How can an antibody grip a surface where greasy side chains lie among lysines and glutamates? Burying hydrocarbon usually pays, while stripping water from a charge costs energy unless a partner compensates. That is the problem posed by the CobW C-terminal domain of zinc-regulated GTPase metalloprotein activator 1 from Dictyostelium discoideum.

The target sequence: IKSFIYKARRPFNSERLSNVIEKGSAVFGGVLRSKGFSWIASTPELIGMWNLAGVQMTILNYGYWLADLKPHEYPNLDLQKEIKKNWSEPFGDRRQELVFIGGNTMNQSLIESELNNCL

The starting antibody Fv: VH: EVQLVESGGGLVQPGRSLRLSCTASGFKFSVQGMSWVRQAPGKGLEWVAEINIQVDTYHTEYAESVKGRFTISRDDSKSIVYLQMNSLRTEDTALYYCTRDSIYRLSDPPDLFPFMDVWGKGTTVTVSS VL: DIQMTQSPSSVSASVGDRVTITCRASQSIDNELNWYQQKPGKAPKLLIYAASNLQSGVPSRFSGSGSGTDFTLTISSLQPEDFASYFCQQSFQFPLTFGGGTKVEME

Here is the predicted structure of the unmutated complex.
């Protein structure tokens, strides 16, 4: 079992990302699970919930980036640690942060290359 | 002050319908998910339904026990969430709470998960012949 | 669906006691487990989110631990206001599910 985290501070182009997802096991072969936050250019204010199990992928929008809310619109939570950890000007908290978990056949270099081509 | 106020509960016969309302105040309603959670007399908590924010349409989720019978909806201009309950059964008898669903962002590992950070006082639904 | 099994179903305790409540998930839910307190006649109140994080305003005598399938809520020194029911709830996947609850009552 191996894992890695893909991080980026640019939004994915929606069409290019769709093309990568359609490649399925050609890119994501050996991935058991992938989960995280995705920033999509077609809905740039919204957090995409990335969820990959085997070759089935879903991205659902479940909330706004904090950078797209005013402070009085924040959830009633102590978000100071999250802000300090993940905030980077000029992006705020907007980012790709995707965990991939897989076996020995998971190709990290290929996955990263394909995702970088969506930025 | 953040508040959720439920209304519309009552006594109904099995097979009938009832519509619950939950009025929200003190926060920006349109950027928050909302849920209904019920508690039968003397029993534990059961999540019933969730409605998320609007993208193109509203994403909804339902407990298996209510799927096809209950419909959650919202009116963001009025800050109201609704639960339309059709084909009611005696086992639907419960105190129904409205909840605000906050989504916490974990960065190690990255994940989003909902939790009910604000609860109303509830409205009672009794289904009895 | 992910089943959440809570134990014990009730516990009799005195002020000052250490109380431990456990919650077991039918599959791994990572750390996506929340704890709620419900006093008689009141709505539930969030205590702990993501297994171990205290919600704002919750006393430090409450703590949560665990990951995967086994989780624990601990009250280090029970106070009179802590006599209540406690529920765990998983947020890993829909449908969201609660444990059956644990009633902490005065001995």
């Amino acid at each position: 079992i191996k894992s890695f985290i893909y991080k980026a501070r640019r939004p994915f182009n929606s069409e290019r990302l769709s093309n990568v997802i359609e490649k399925g096991s050609a890119v994501f072969g050996g991935v058991l699970r992938s989960k995280g936050f995705s920033w999509i250019a077609s809905t740039p204010e919204l957090i995409g919930m990335w969820n990959l199990a085997g070759v089935q992928m879903t991205i659902l929008n479940y909330g706004y980036w904090l950078a797209d809310l005013k402070p009085h619109e924040y959830p009633n939570l102590d978000l100071q640690k999250e802000i300090k950890k993940n905030w980077s000007e000029p992006f705020g908290d907007r980012r790709q942060e995707l965990v991939f978990i897989g076996g020995n056949t998971m190709n990290q270099s290929l996955i990263e290359s394909e995702l970088n081509n969506c930025l | 002050e953040v508040q959720l106020v439920e209304s519309g509960g009552g006594l109904v016969q099995p097979g009938r319908s009832l519509r619950l309302s939950c009025t929200a105040s003190g926060f920006k309603f349109s950027v928050q998910g909302m849920s209904w959670v019920r508690q039968a007399p003397g029993k534990g908590l059961e999540w019933v339904a969730e409605i998320n924010i609007q993208v193109d349409t509203y994403h909804t989720e339902y407990a298996e026990s209510v799927k096809g019978r209950f419909t959650i909806s919202r009116d963001d201009s009025k800050s109201i969430v609704y639960l339309q309950m059709n084909s009611l059964r005696t086992e639907d008898t419960a105190l129904y709470y409205c909840t605000r669903d906050s989504i916490y962002r974990l960065s190690d590992p990255p994940d989003l998960f909902p939790f009910m950070d604000v609860w109303g006082k509830g409205t009672t639904v009794t289904v009895s012949s | 669906d992910i089943q959440m099994t809570q134990s014990p179903s009730s516990v009799s305790a005195s002020v000052g006691d250490r109380v431990t409540i456990t919650c077991r998930a039918s599959q791994s839910i990572d750390n996506e487990l929340n704890w709620y307190q419900q006093k008689p006649g009141k709505a539930p109140k969030l205590l702990i989110y993501a297994a171990s994080n205290l919600q704002s305003g919750v006393p430090s005598r409450f703590s949560g631990s665990g990951s995967g399938t086994d989780f624990t809520l601990t009250i280090s020194s029970l106070q009179p206001e802590d006599f209540a029911s406690y529920f765990c709830q998983q947020s890993f996947q829909f449908p969201l599910t609660f444990g059956g609850g644990t009633k902490v009552e005065m001995e």

Every structure and binding outcome here is computed, and none is measured. H: and L: mark the antibody's heavy and light chains, and residues without a prefix belong to the target. Numbering is sequential along each chain.

We begin with H:V55Y/H:R105K. H:Val55 rests against Leu46 and Asn61, while H:Arg105 lies on Phe37 and Ile47 and hydrogen-bonds to the Tyr64 backbone. For predicted binding, is this mutant an upgrade or a downgrade?

Result: A downgrade, so the starting design remains the current lead. The mutant cannot be placed reliably on the target, leaving the cause unknown.

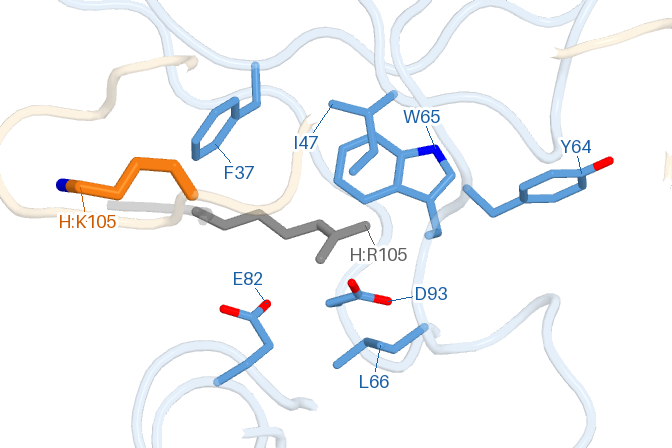
H:R105K near Phe37, Ile47 and Tyr64, with the old side chain gray, the new one orange and target residues blue. Each close-up shows one of several predicted models, with close polar atoms joined by dashes; the text counts only contacts that most of the models share.

In the first heavy-chain loop, H:Val31 touches Tyr64 and Leu69, and H:Gly33 has no lasting contact. Does H:V31I/H:G33A do anything to modelled binding at all?

Result: Yes, it strengthens it greatly, and this mutant becomes the current lead. H:Ile31 also reaches Glu73, and H:Ala33 grazes Tyr62. Isoleucine may fill spare room and alanine may stiffen the loop, but their contributions cannot be separated.

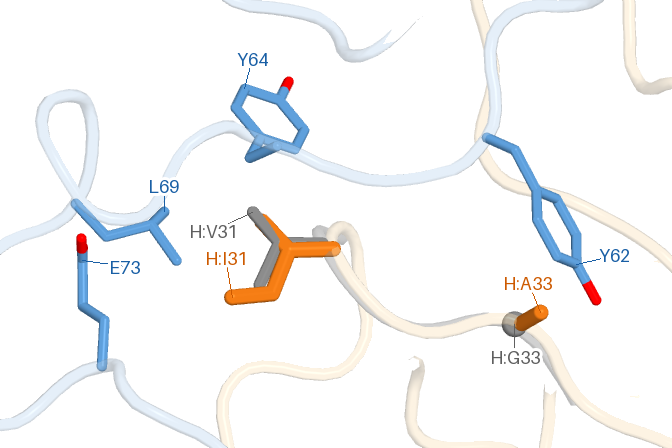
H:V31I/H:G33A beside Tyr62, Tyr64, Leu69 and Glu73.

In the current lead, H:Arg105, in the third heavy-chain loop, forms a salt bridge with Asp93. True or false: would H:R105L boost predicted affinity?

Result: True, computed affinity goes up, and the mutation is kept. H:Leu105 gives up the salt bridge and settles against Phe37 and Ile47. This greasy patch probably prefers a compact hydrocarbon to a charge that must shed water.

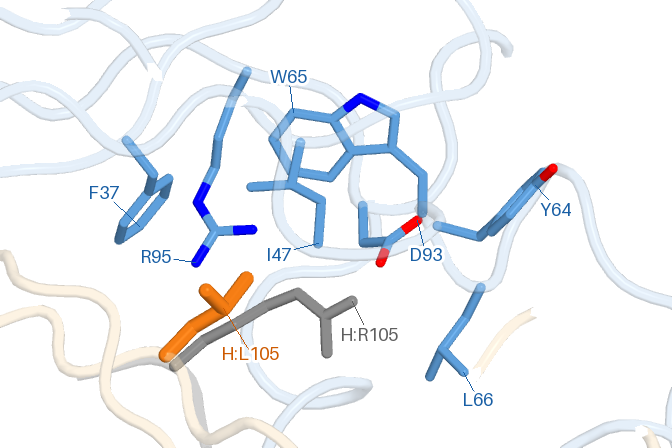
H:R105L with Phe37, Ile47 and Asp93.

H:Lys28 leans on Glu73 and pairs with its charge, while H:Tyr104 lies against Leu79 and Glu82. Could you tell me whether H:K28R/H:Y104F improves the expected affinity?

Result: Yes, predicted affinity improves, and both mutations join the current lead. H:Arg28 keeps the salt bridge, and H:Phe104 adds Leu77, which H:Phe115 and L:Tyr49 now also touch. Losing the hydroxyl may let a hydrophobic cluster close, though either mutation could be responsible.

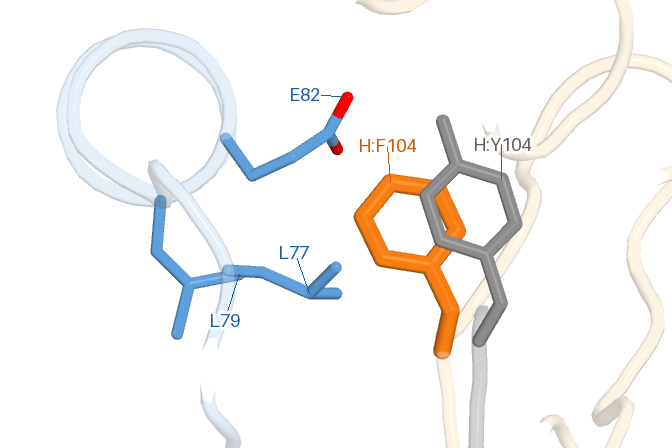
H:Y104F against Leu77, Leu79 and Glu82.

Small H:Ser102 sits against Pro75, in a target loop. What is the computed binding outcome of H:S102Q?

Result: Probably a reduction, so serine stays. Glutamine still touches Pro75, but H:Asn52 leaves Tyr62 and H:Ile53 leaves Tyr64. The longer side chain may nudge the second heavy-chain loop out of place.

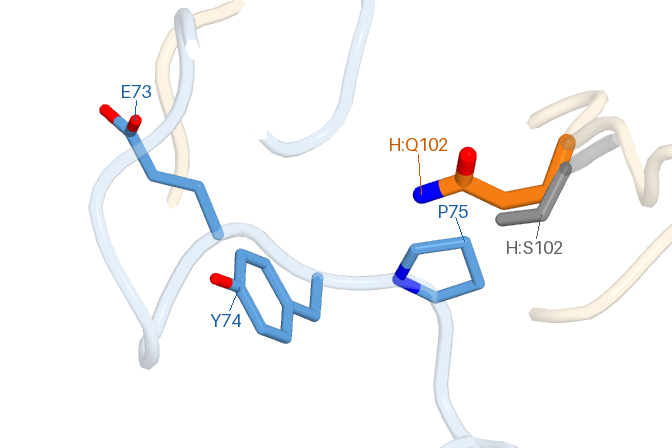
H:S102Q near Glu73, Tyr74 and Pro75.

H:Asp111 forms a salt bridge with Lys35, and L:Asn53 just brushes Lys81. For modelled binding, is H:D111T/L:N53R an upgrade or a downgrade?

Result: Neither; it is a sideways move and is not kept. H:Thr111 hydrogen-bonds to Lys35, which now pairs with L:Glu32, and L:Arg53 pairs with Glu82. The polar gains and losses plausibly cancel.

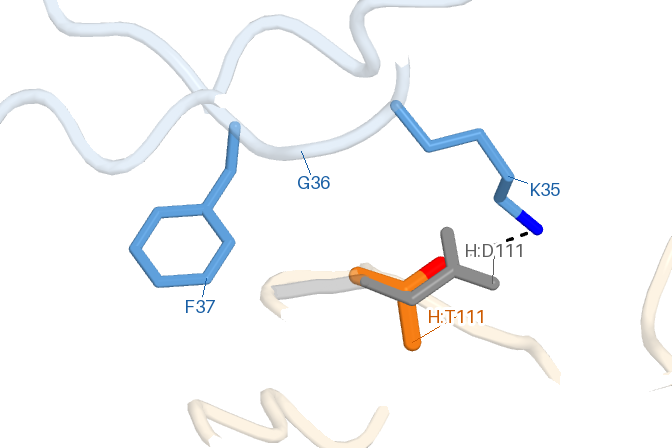
H:D111T beside Lys35, Gly36 and Phe37.

H:Asn52 hydrogen-bonds to the Asn61 backbone and rests on Tyr62, while L:Asn53 skims Lys81. Does H:N52Q/L:N53R do anything to predicted binding?

Result: Yes, it weakens it, and the current lead stands. H:Gln52 loses the hydrogen bond, L:Arg53 only grazes Glu82, and H:Glu50 lets go of Tyr62. Since L:N53R also appears in the neutral mutant, suspicion falls on glutamine's extra length, without proof.

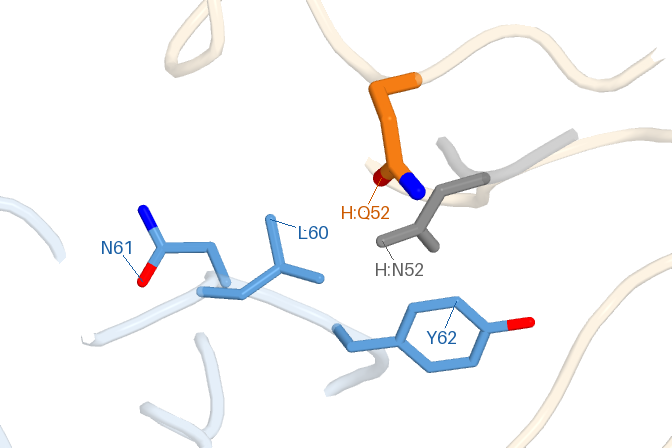
H:N52Q along Leu60, Asn61 and Tyr62.

Farther along that loop, H:Val55 now touches only Asn61. True or false: would H:V55S boost computed affinity?

Result: False; predicted affinity stays level, and valine is retained. The H:Ser55 backbone hydrogen-bonds to Asn61, and H:Asp56 gains contacts with Leu60 and Asn61. These may offset the lost packing, suggesting that this position need not be hydrophobic.

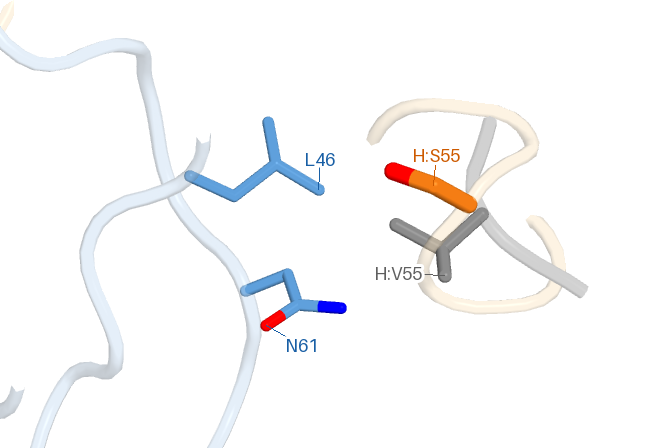
H:V55S near Leu46 and Asn61.

H:Asn52 holds the Asn61 backbone by a hydrogen bond, and H:Asp117 holds the Asn76 backbone likewise. Would you kindly say whether H:N52Y/H:D117Q improves modelled affinity?

Result: No, predicted affinity drops sharply, and the mutant is discarded. No trustworthy pose emerges. Larger side chains might disrupt both backbone bonds, but that is conjecture.

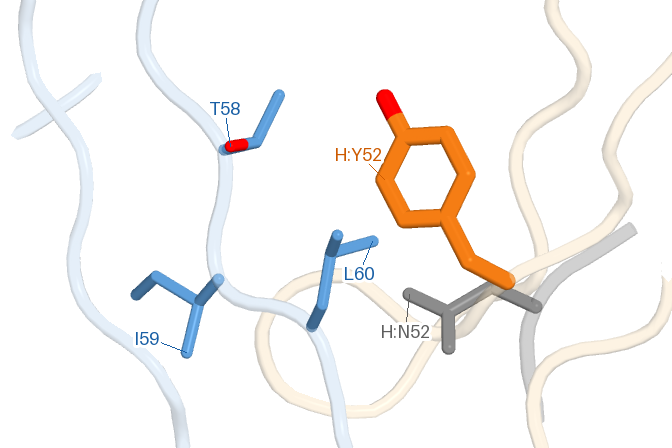
H:N52Y near Thr58, Ile59 and Leu60, with the old binder laid onto the new pose.

H:Ile31 now rests on Tyr64, and H:Leu105 nestles among Phe37, Ile47 and Trp65. What is the predicted binding outcome of H:I31V/H:L105R, which restores two starting residues?

Result: A large reduction, so neither reversion is kept. H:Val31 touches Tyr64 and Leu69. H:Arg105 still reaches Phe37 and Ile47 and forms salt bridges with Glu82 and Asp93, but H:Phe104 loses Leu79 and Glu82. Those ion pairs seem poor compensation for disturbed packing, consistent with the earlier H:R105L result.

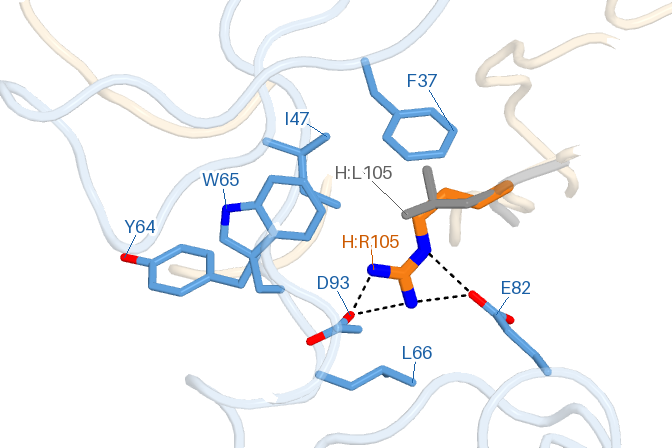
H:L105R among Phe37, Ile47, Glu82 and Asp93.

H:His59 lies on Leu60, while H:Asp117 touches Asn76 and bonds to its backbone. For computed binding, is H:H59W/H:D117H an upgrade or a downgrade?

Result: A downgrade, leaving the current lead unchanged. H:Trp59 keeps Leu60, H:His117 moves the hydrogen bond to the Pro75 backbone, and H:Phe104 loses Leu77 and Leu79. An altered grip on this target loop may be the cost, though neither mutation is tested alone.

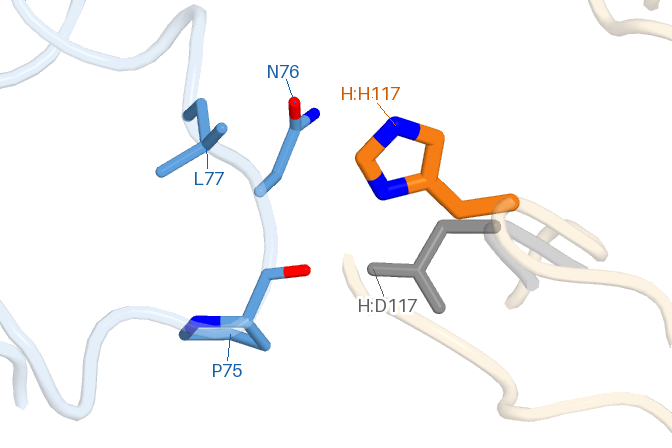
H:D117H beside Pro75, Asn76 and Leu77.

The ring of H:Phe104 fits against Leu77, Leu79 and Glu82. Does H:F104W change the expected binding at all?

Result: Yes, it weakens it, so phenylalanine stays. Tryptophan keeps both leucines but loses Glu82, and H:Pro110 slips off Leu98. The larger ring probably fits less snugly.

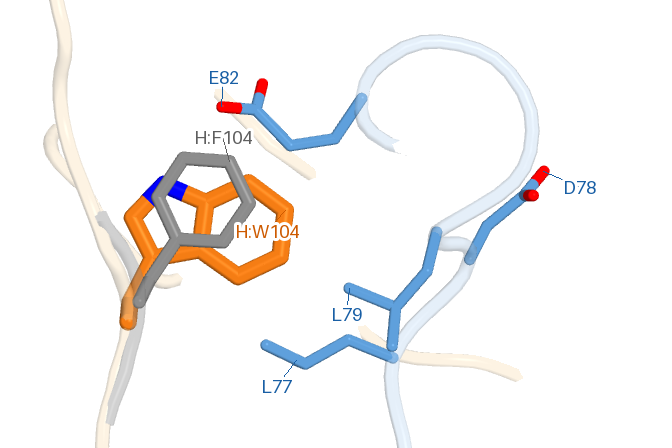
H:F104W with Leu77, Asp78, Leu79 and Glu82.

H:Pro110 sits on the target's strands at Ile5, Glu97, Leu98 and Val99, and H:Pro114 meets Tyr62. True or false: would H:P110I/H:P114H raise predicted affinity?

Result: False; modelled affinity goes far down, and both prolines stay. H:Ile110 touches just Phe37 and Glu97, H:His114 finds no lasting partner, and H:Glu50 and H:Asn52 lose their hydrogen bonds. One or both prolines probably shape the long loop as well as making contacts.

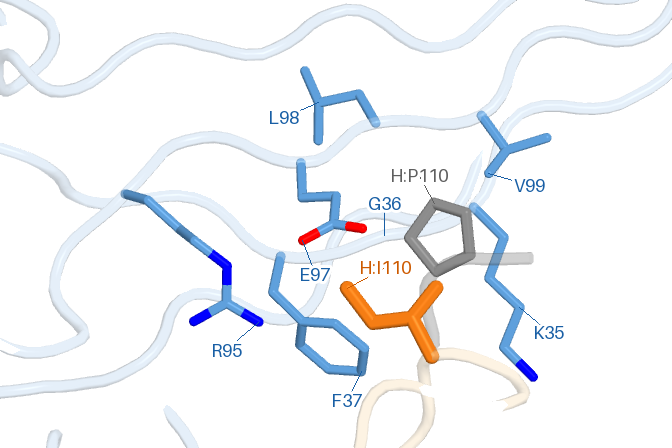
H:P110I near Phe37, Glu97, Leu98 and Val99.

H:Ala33 now rests on Tyr62, while H:Phe104 covers Leu77, Leu79 and Glu82. Can you tell me whether H:A33V/H:F104N improves computed affinity?

Result: No, predicted affinity falls steeply, and the mutant is dropped. The antibody shifts on the target, with H:Val33 still on Tyr62 but H:Asn104 holding nothing steadily. A small amide is probably a poor cover for leucines, although valine's bulk may contribute.

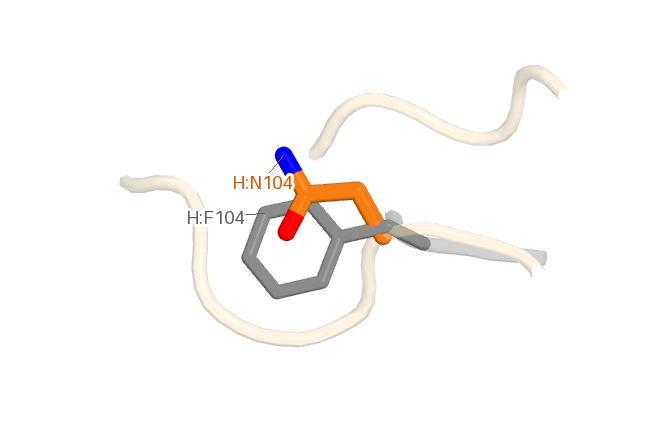
H:F104N with the old binder laid onto the new pose and no target residue close enough to draw.

H:Asn52 bonds to the Asn61 backbone, while L:Gln55 bonds to the Asn76 backbone and touches Leu77. What is the modelled binding outcome of H:N52E/L:Q55L?

Result: A large reduction, so both amides stay. H:Glu52 touches Tyr62 and L:Leu55 touches Leu77, but both hydrogen bonds vanish. An amide can donate a hydrogen bond, whereas a carboxylate or hydrocarbon cannot, which may explain the loss.

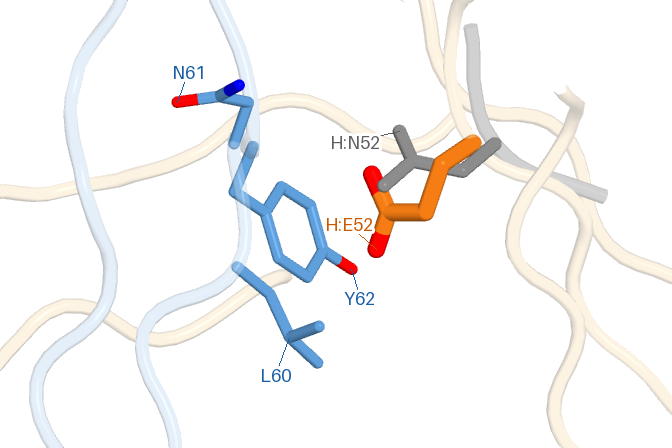
H:N52E beside Leu60, Asn61 and Tyr62.

Return to H:His59 on Leu60 and H:Leu105 among Phe37, Ile47 and Trp65. For predicted binding, is H:H59V/H:L105W an upgrade or a downgrade?

Result: A severe downgrade, and the current lead holds. H:Val59 keeps Leu60, but the pose moves, and H:Trp105 meets Ile47 and Ile83, away from Phe37 and Trp65. Tryptophan may be too bulky here, though its effect is not isolated.

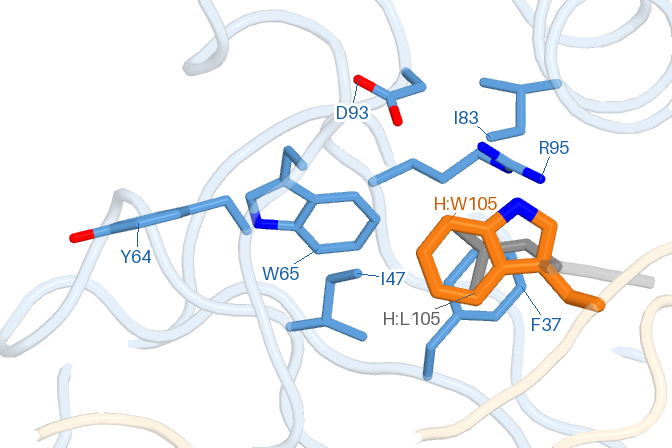
H:L105W with Phe37, Ile47, Trp65 and Ile83.

H:Gln32 scarcely reaches Glu73, and H:Pro110 lies against Ile5, Glu97, Leu98 and Val99. Does H:Q32K/H:P110K do anything to computed binding?

Result: Yes, it weakens it greatly, and the mutant is set aside. Its placement is too uncertain to read contacts from. Despite the nearby glutamates, a flexible, charged lysine may be ill suited to proline's largely hydrophobic seat.

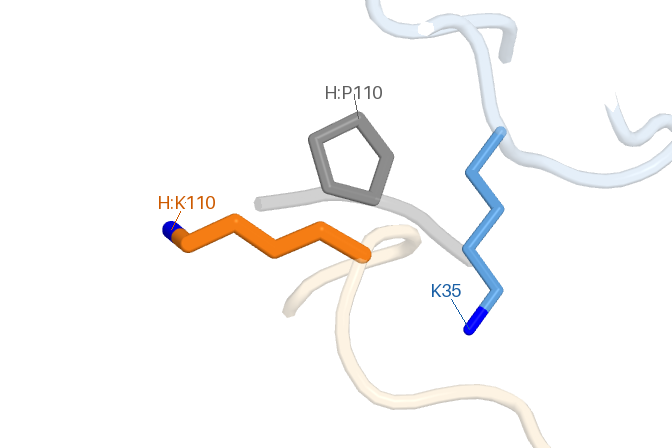
H:P110K near Lys35, with the old binder laid onto the new pose.

Take H:Pro110 on those strands again, along with L:Gln55 at Asn76 and Leu77. True or false: would H:P110W/L:Q55D boost the expected affinity?

Result: False; predicted affinity plunges, and neither mutation is kept. Again there is no dependable structure to explain why. Every mutant that replaces H:Pro110 fares far worse, hinting that its rigid ring matters, but each carries a second mutation.

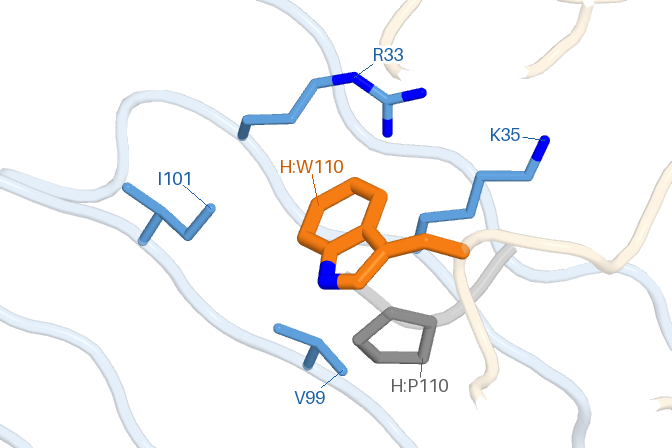
H:P110W near Arg33, Lys35, Val99 and Ile101, with the old binder laid onto the new pose.

H:Glu50 both touches Tyr62 and hydrogen-bonds to it. Would you tell me whether H:E50W improves modelled affinity?

Result: No, computed affinity drops, and glutamate stays. Tryptophan touches Tyr62 without the hydrogen bond, while H:Asn52 loses Tyr62 and H:His59 loses Leu60. The bulky ring seems to unsettle its neighbours as well as removing a polar anchor.

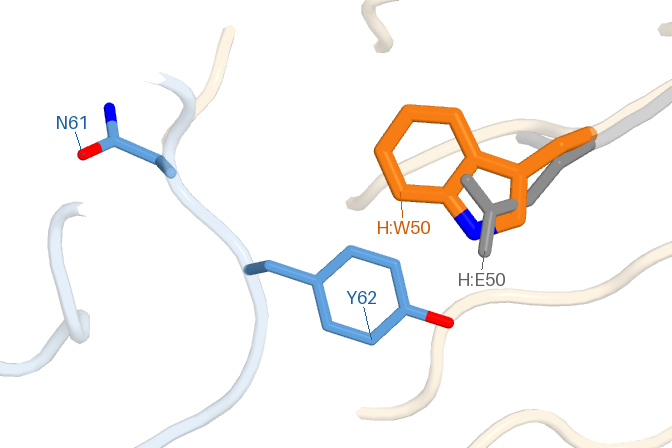
H:E50W beside Asn61 and Tyr62.

The best design overall carries H:K28R/H:V31I/H:G33A/H:Y104F/H:R105L. It has a confidently modelled interface and is predicted to bind far better than the start.

Its sequence: VH: EVQLVESGGGLVQPGRSLRLSCTASGFRFSIQAMSWVRQAPGKGLEWVAEINIQVDTYHTEYAESVKGRFTISRDDSKSIVYLQMNSLRTEDTALYYCTRDSIFLLSDPPDLFPFMDVWGKGTTVTVSS VL: DIQMTQSPSSVSASVGDRVTITCRASQSIDNELNWYQQKPGKAPKLLIYAASNLQSGVPSRFSGSGSGTDFTLTISSLQPEDFASYFCQQSFQFPLTFGGGTKVEME

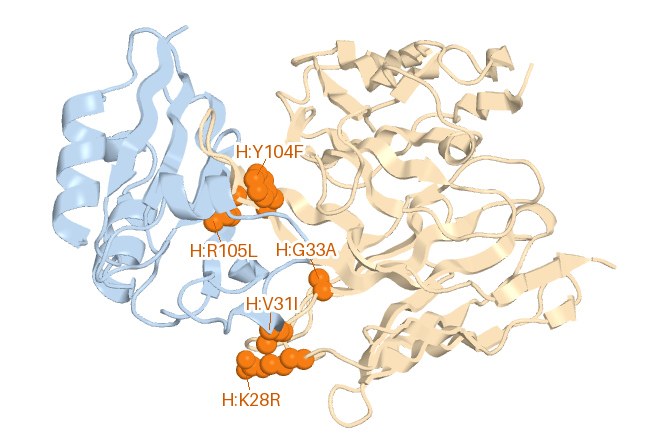
The whole final complex, with the target pale blue, the binder pale orange and side chains that differ from the start as orange spheres.

What, then, does this target want? The predictions favor well-fitted hydrophobic side chains in the third heavy-chain loop: H:Leu105 on Phe37, Ile47 and Trp65, H:Phe104 on Leu77 and Leu79, and H:Pro110 on the strands around Val99. In the first loop they favor H:Ile31 and H:Ala33, taken together, against Tyr64 and Tyr62.

They also favor keeping the hydrogen bonds from H:Glu50 to Tyr62, from H:Asn52 to the Asn61 backbone, and from H:Asp117 and L:Gln55 to the Asn76 backbone. Salt bridges link H:Arg28 to Glu73, H:Asp108 to Lys85 and H:Asp111 to Lys35, although H:Asp111, like H:Val55, appears open to a small polar substitute.

The predictions discourage arginine in place of H:Leu105 and tryptophan in place of H:Glu50 or H:Phe104. Less certainly, because those mutations come in pairs, they discourage replacing the contacting prolines or the residues that hold the target's backbone. At this site, fit appears to count for more than added bulk or charge.